# Fitting a nanobody to a MerR-type helix-turn-helix protein

A methionine sits at the end of a helix, just after two glutamates and just before a loop. It marks the site a nanobody addresses on the target, a bacterial HTH MerR-type domain-containing protein.

Target sequence: MKRLPLTTADILRKVGIPRHKLYYLEEMGYITPRLKPIGNVELRLFTQEDLQKITLLWKYLKEGFNHELAYEKTMKDLGRGKR

Starting nanobody: DVQLVESGGGSVQAGGSLRLSCAASGRDSSVNTMAWFRQAPGKEREFVVAIRLRGGRTSYADSVKGRFTISVDNAKDTVYLQMNSLKPEDTAVYYCAATAPFTRRESLYEYWGLGTQVTVSS

Computed backbone of the complex, before any changes:
């Protein structure tokens, strides 16, 4: 059985990132959860890779890096940095 | 991986218009931002405009506000730059670029086209 995707609630619980900080990451494109329509609303579904990325982003943000620097460091840690 | 191919460049008199296209091919689900940068001879490459593919939020350099308009095809495989009221100062090679975050920072852009020349004569 494939691993179940993570919801917003799962991300908030596991990472400890405040909700508005997570939404900003999504709004600005740092994180792109899959959107599953359920009736008239959309459910946000995150992968384990997304969890890893959000965890690193939040760590660097707490250390005082701005979002762009935190993203650059995160992607370098994950082996997907820009040359 | 994403490939970007620009088209629509050319020569025009000051006050004229051009429409640039950037066709994207390939796949990277993390990409949410497409942008145009430009580089005039002897100058550093500079930010022109970005659009967030989800939601359509835009950011324009002050020098092009009101004259340039970025837009996206419904399929989101092609981005356009409508350039009106062109000035000689707009002469440059225009590059399409793509990345995940909505940003003006050139260093965060992961994918780049080869560029298309725009020449505005007085």

All structures and binding outcomes here are computed, not measured. Numbering is sequential along each chain, rather than by an antibody scheme. Every substitution is in the nanobody, and each candidate is built on and compared with the reference, the best design so far.

## Pro101Val/Tyr109Arg

In CDR3, Pro101 rests against target Tyr30 and Tyr71, while Tyr109 grazes target Lys82. What does Pro101Val/Tyr109Arg do to binding?

It greatly weakens predicted binding, leaving no reliable pose. Losing either ring could be responsible.

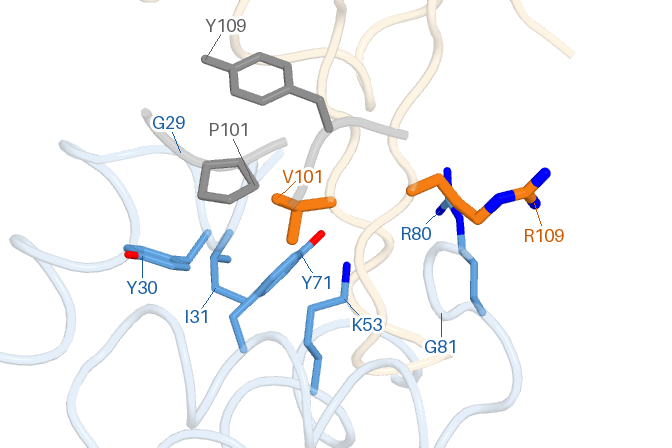
Pro101Val/Tyr109Arg overlaid on the reference pose near target Tyr30, Tyr71 and Arg80, with old side chains gray, new ones orange and target residues blue. Dashes in these pictures mark polar contacts in a single prediction; the text counts only contacts that most of the models share.

## Arg52Asn/Tyr109Glu

Arg52, in CDR2, hydrogen-bonds to the backbone of target Glu26 and Glu27 and leans on Glu27. Tyr109 skims target Lys82. What does Arg52Asn/Tyr109Glu do to affinity?

Predicted affinity falls sharply, and no dependable pose emerges. Both substitutions add relative negative charge near an acidic site, but their effects cannot be separated.

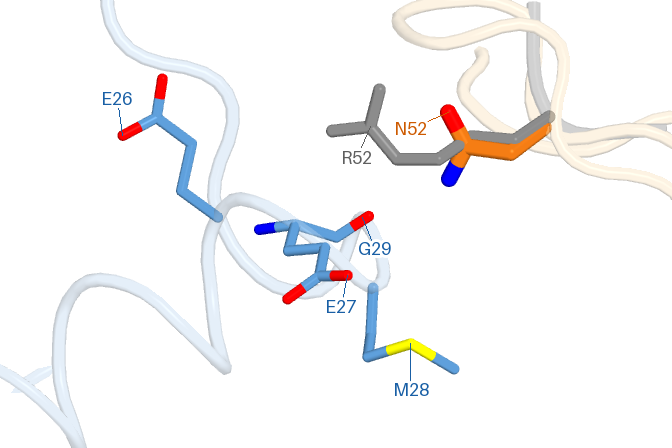
Arg52Asn overlaid on the reference pose beside target Glu26, Glu27 and Met28.

## Pro101Asn

Pro101 lies against the rings of target Tyr30 and Tyr71. Would Pro101Asn bind less well than the reference?

Yes, it is predicted to bind far less well, with no convincing pose. A polar amide probably replaces neither proline's nonpolar surface nor its restraint on the backbone.

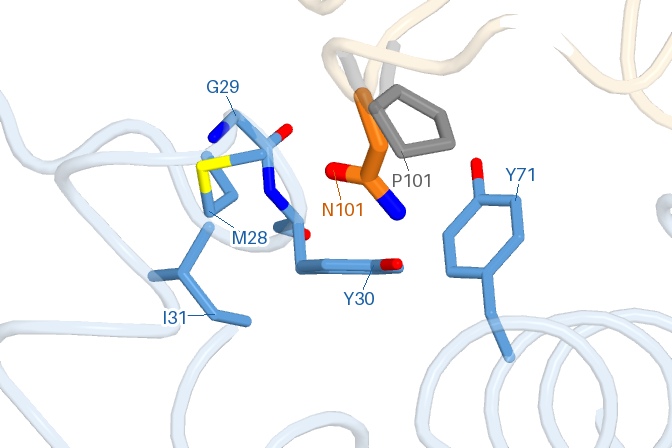
Pro101Asn overlaid on the reference pose near target Tyr30 and Tyr71.

## Arg105Lys

Arg105, in CDR3, lies along target Glu68 and forms a salt bridge with it. Would switching to Arg105Lys improve the design?

No, the prediction is a lateral change. Lysine pairs with target Glu72 instead, suggesting that either glutamate can satisfy a positive charge here.

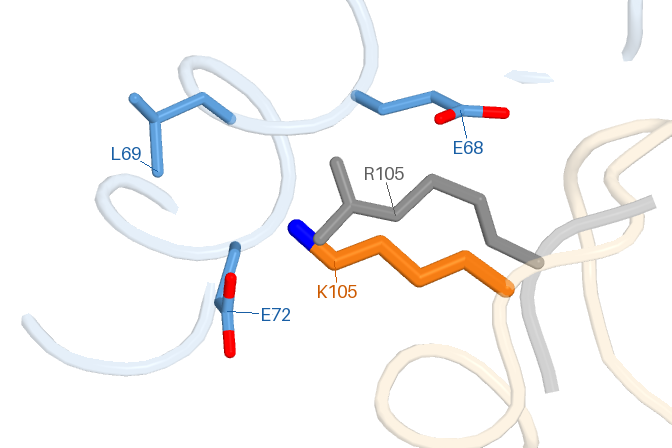
Arg105Lys with target Glu68, Leu69 and Glu72.

## Arg104Ile

Arg104, in CDR3, only brushes target Glu68. What does Arg104Ile do to binding?

It weakens predicted binding. Isoleucine finds no lasting contact, and the salt bridge from binder Asp28 to target Arg80 disappears. Arginine may help through overall charge or loop shape, though its slight contact explains little.

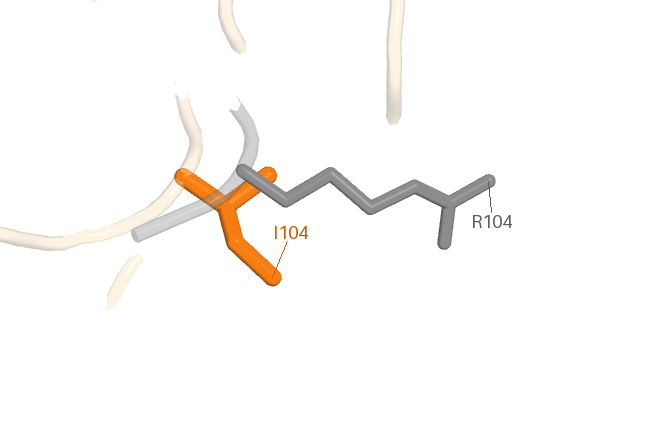
Arg104Ile, with no target residue close enough to be drawn.

## Ser107Arg

Ser107, in CDR3, sits at the fringe of target Glu72 and Lys82. What does Ser107Arg do to affinity?

Nothing meaningful; predicted affinity holds steady. Arginine gains a salt bridge with target Glu72, but exposed ion pairs often barely repay the cost of shedding water.

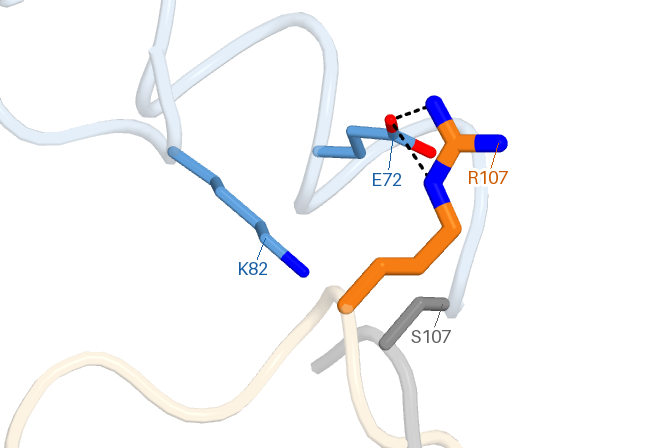
Ser107Arg with target Glu72 and Lys82.

## Pro101Leu

Pro101 nestles against target Tyr30 and Tyr71. Would Pro101Leu bind less well than the reference?

Yes, far less well in the prediction, which yields no trustworthy pose. Since nonpolar leucine fares as poorly as asparagine, proline's compact shape or rigid backbone is probably what counts.

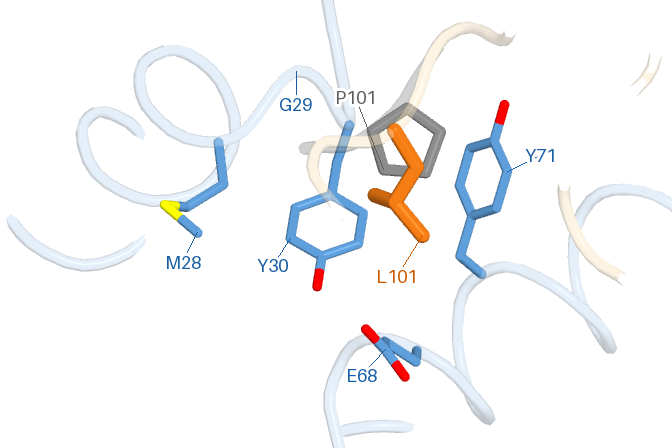
Pro101Leu with target Tyr30, Glu68 and Tyr71.

## Ser30Lys/Leu108Ile

Ser30, in CDR1, hydrogen-bonds to target Arg80, and Leu108, in CDR3, rests on target Glu68 and Glu72. Would switching to Ser30Lys/Leu108Ile improve the design?

No, it is predicted to be a sideways move. Lysine reaches the target's Thr32 backbone and Asp50, while isoleucine keeps leucine's partners and adds target Tyr71. Binder Asp28 and Arg54 lose their salt bridges to target Arg80 and Glu26, so gains and losses may cancel.

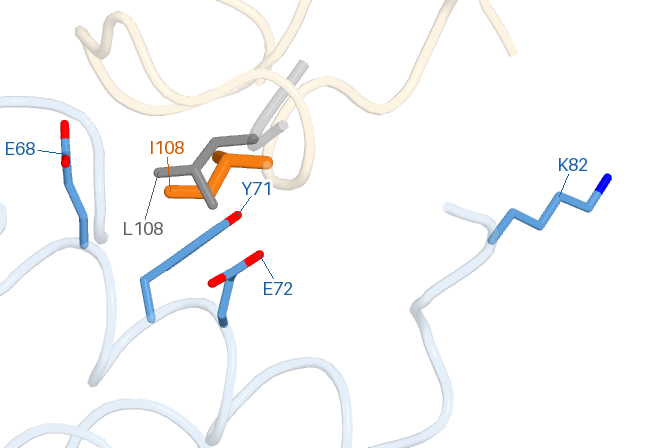
Leu108Ile with target Glu68, Tyr71 and Glu72.

## Tyr109Gly

Tyr109 makes only glancing contact with target Lys82. What does Tyr109Gly do to binding?

It severely weakens predicted binding, and no credible pose remains. So slight a contact cannot explain this. Tyrosine may instead brace CDR3, which would also fit both earlier candidates that replace it.

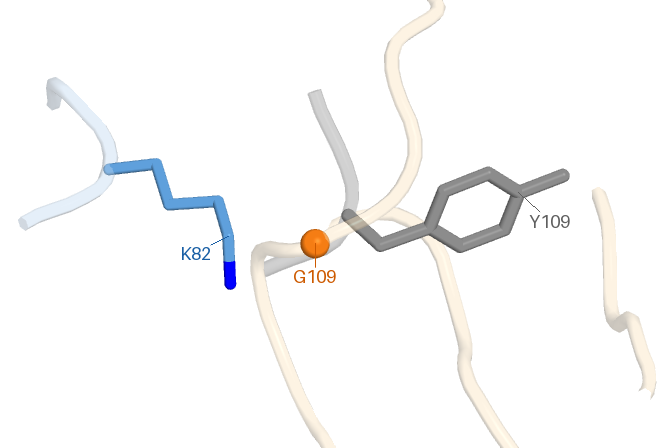
Tyr109Gly overlaid on the reference pose near target Lys82.

## Ser29Phe/Ala100Gly

Ser29, in CDR1, grazes target Thr32, and Ala100, in CDR3, brushes target Met28, Gly29 and Tyr71. What does Ser29Phe/Ala100Gly do to affinity?

It raises predicted affinity, and this candidate becomes the reference. Phenylalanine spreads across target Thr32, Pro33 and Arg34, while glycine keeps alanine's light contacts. Binder Ser107 gains a hydrogen bond to target Glu72 and Leu108 reaches target Tyr71, although binder Arg52 and Arg54 lose their bonds to target Glu26. The added aromatic surface is a plausible cause, but neither substitution is tested alone.

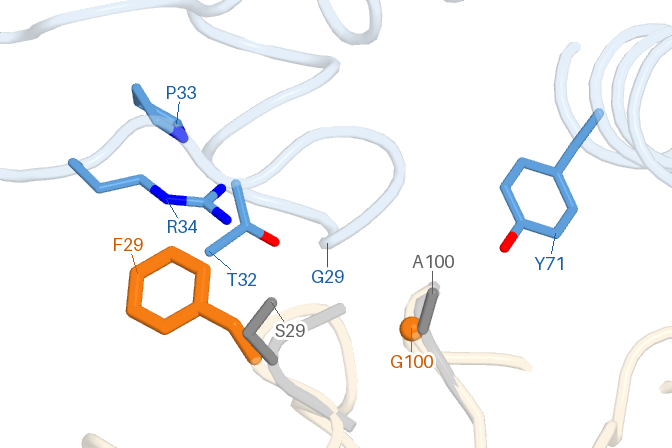
Ser29Phe/Ala100Gly with target Gly29, Thr32, Pro33, Arg34 and Tyr71.

## Glu110Asn

Glu110, in CDR3, pairs with target Arg80 in the starting design but now only skims target Tyr71, Met75 and Arg83. Would Glu110Asn bind less well than the reference?

No, it is expected to bind about as well. Asparagine holds no steady contact, and binder Ser107 loses its bond to target Glu72. Both interactions appear dispensable here.

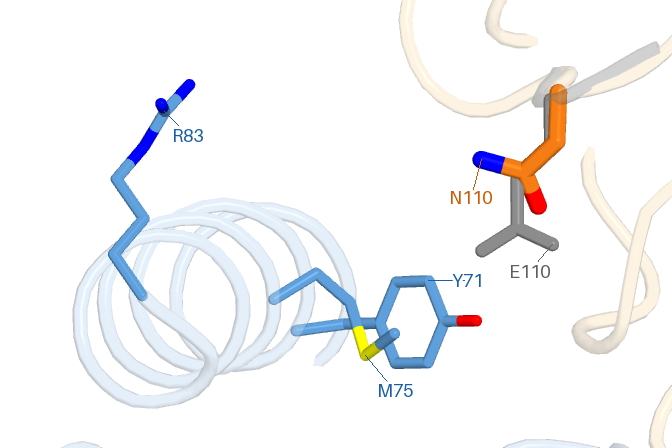
Glu110Asn with target Tyr71, Met75 and Arg83.

## Gly55Asp/Glu110Asn

Gly55, in CDR2, has no stable target contact, and Glu110 lightly touches target Tyr71, Met75 and Arg83. Would switching to Gly55Asp/Glu110Asn improve the design?

No, it is a large predicted setback. Asparagine hydrogen-bonds to target Tyr71 and aspartate finds no partner, while binder Phe29 and Phe102 lose their packing against target Thr32 and Met28, respectively. Because Glu110Asn alone is neutral, suspicion falls on Gly55Asp, which may strain a turn or add unwelcome negative charge.

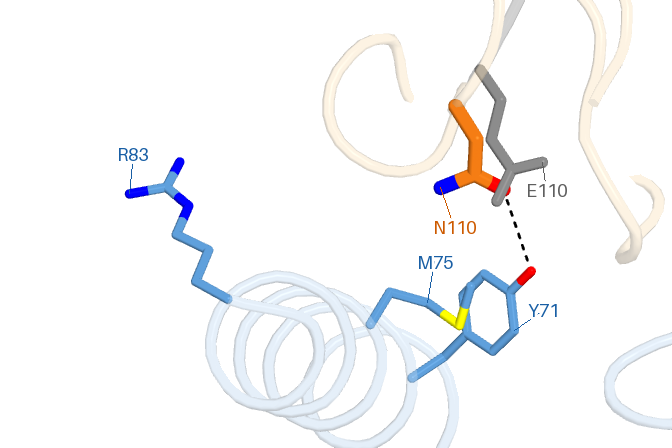
Glu110Asn, in the double variant, with target Tyr71, Met75 and Arg83.

## Arg105Ala/Ser107Tyr

Arg105 now forms salt bridges with target Glu68 and Glu72, and Ser107 hydrogen-bonds to target Glu72. What does Arg105Ala/Ser107Tyr do to binding?

It drastically weakens predicted binding, leaving the pose unresolved. Alanine removes the charge that the tolerated lysine preserves, a plausible cause, but the bulky tyrosine could also contribute.

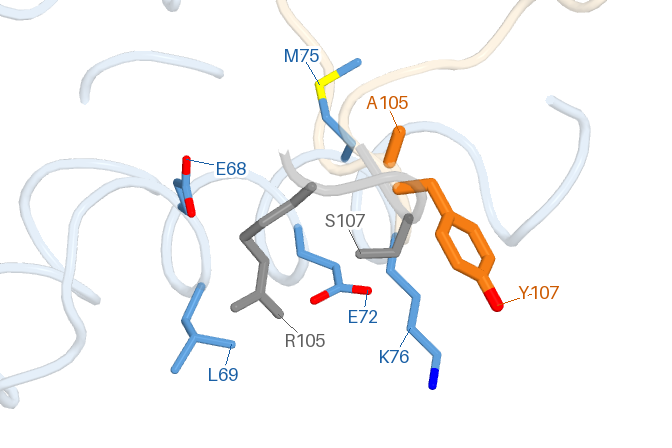
Arg105Ala/Ser107Tyr overlaid on the reference pose near target Glu68, Glu72 and Met75.

## Gly100Ile

Gly100 lies just within reach of target Met28, Gly29 and Tyr71. What does Gly100Ile do to affinity?

It lowers predicted affinity steeply, with no reliable pose. Alanine and glycine both fit here, so a larger, branched side chain probably lacks room.

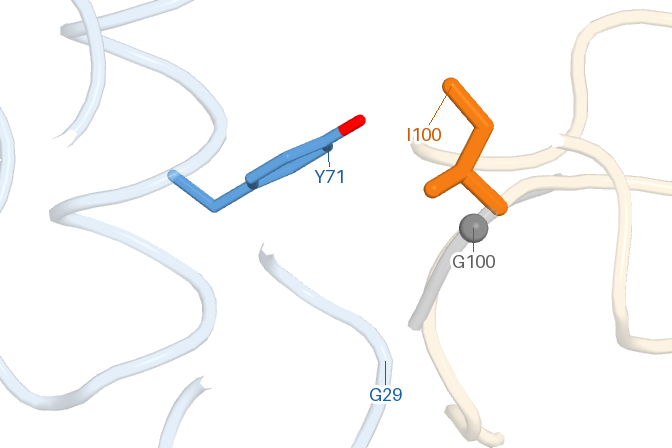
Gly100Ile with target Gly29 and Tyr71.

## Arg52Leu

Arg52 retains a hydrogen bond to the backbone of target Glu27. Would Arg52Leu bind less well than the reference?

No, it is predicted to bind better and becomes the reference. Leucine settles against target Met28, and binder Asn32 now touches target Gly29 and hydrogen-bonds to its backbone, although Ser107 releases target Glu72. Despite the nearby glutamates, covering methionine with a nonpolar side chain seems worth more than arginine's hydrogen bond.

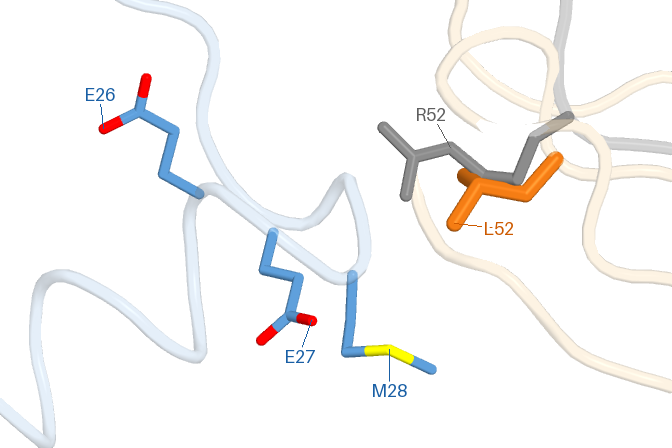
Arg52Leu with target Glu26, Glu27 and Met28.

## Phe29Arg/Leu52Asn

Phe29 covers target Thr32, Pro33 and Arg34, and Leu52 rests on target Met28. Would switching to Phe29Arg/Leu52Asn improve the design?

No, the prediction is a setback. Arginine bonds to the target's Thr32 backbone and Asp50 but presses its charge close to target Arg34. Asparagine trades Met28 for the target's Glu27 backbone, and binder Asn32 loses its hydrogen bond to target Gly29. The new polar contacts apparently cannot replace nonpolar packing, though each substitution's share is unknown.

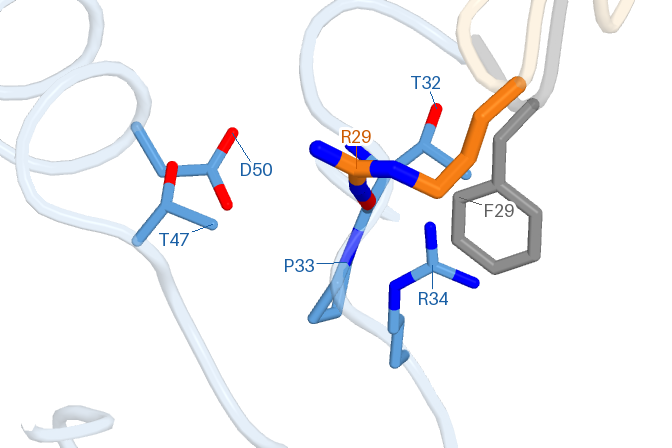
Phe29Arg with target Thr32, Pro33, Arg34 and Asp50.

## Ser30Asp/Thr99Tyr

Ser30 now just brushes target Thr32 and Arg80, and Thr99, in CDR3, grazes target Tyr71. What does Ser30Asp/Thr99Tyr do to binding?

It weakens predicted binding. Aspartate only skims target Thr32, and tyrosine only skims target Lys53 and Tyr71. Binder Asp28 loses target Arg80, while Asn32 gives up target Gly29 and leans on Thr32. Either substitution might displace CDR1.

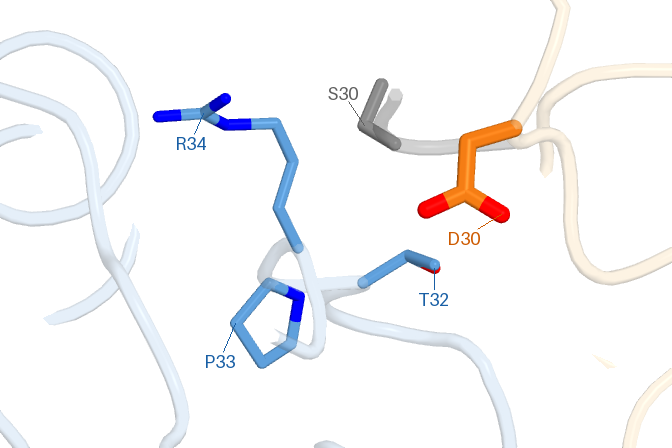
Ser30Asp near target Thr32, Pro33 and Arg34, with the reference binder overlaid on the new pose.

## What the target asks of a binder

The best design carries Ser29Phe/Arg52Leu/Ala100Gly. It has a confidently modelled interface and is predicted to bind far better than the starting nanobody.

Final sequence: DVQLVESGGGSVQAGGSLRLSCAASGRDFSVNTMAWFRQAPGKEREFVVAILLRGGRTSYADSVKGRFTISVDNAKDTVYLQMNSLKPEDTAVYYCAATGPFTRRESLYEYWGLGTQVTVSS

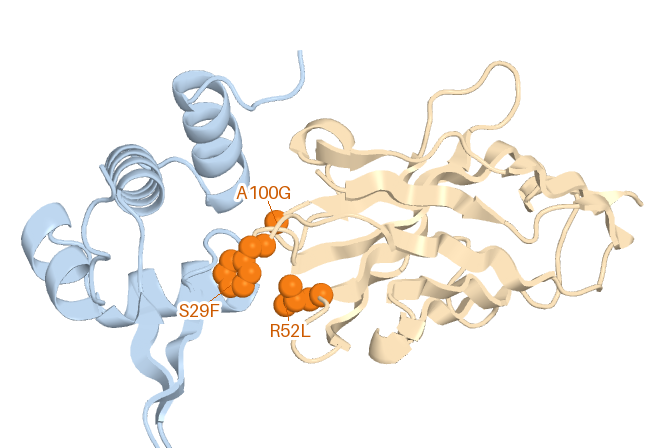
The final complex, with the target pale blue, the binder pale orange and side chains that differ from the start as orange spheres.

The predictions favor nonpolar packing at the heart of the site. Binder Leu52 and Phe102 cover target Met28, with Phe102 adding a backbone hydrogen bond. Pro101 meets target Tyr30 and Tyr71, Leu108 lies along target Glu68, Tyr71 and Glu72, and Phe29 covers target Thr32 through Arg34.

Polar contacts complete the modelled interface. Binder Asn32 bonds to target Gly29 and Thr32, and Thr103 to target Glu68. Position 105 suits arginine or lysine, facing the target's glutamates. Binder Asp28 and Glu110 pair with target Arg80, although Glu110 is replaceable in an earlier design.

The predictions also favor keeping binder Pro101, Tyr109 and Arg104, and probably Gly55, even though the last three contribute little direct contact. They argue against bulk at position 100, and against trading nonpolar packing at positions 29 and 52 for extra hydrogen bonds and salt bridges.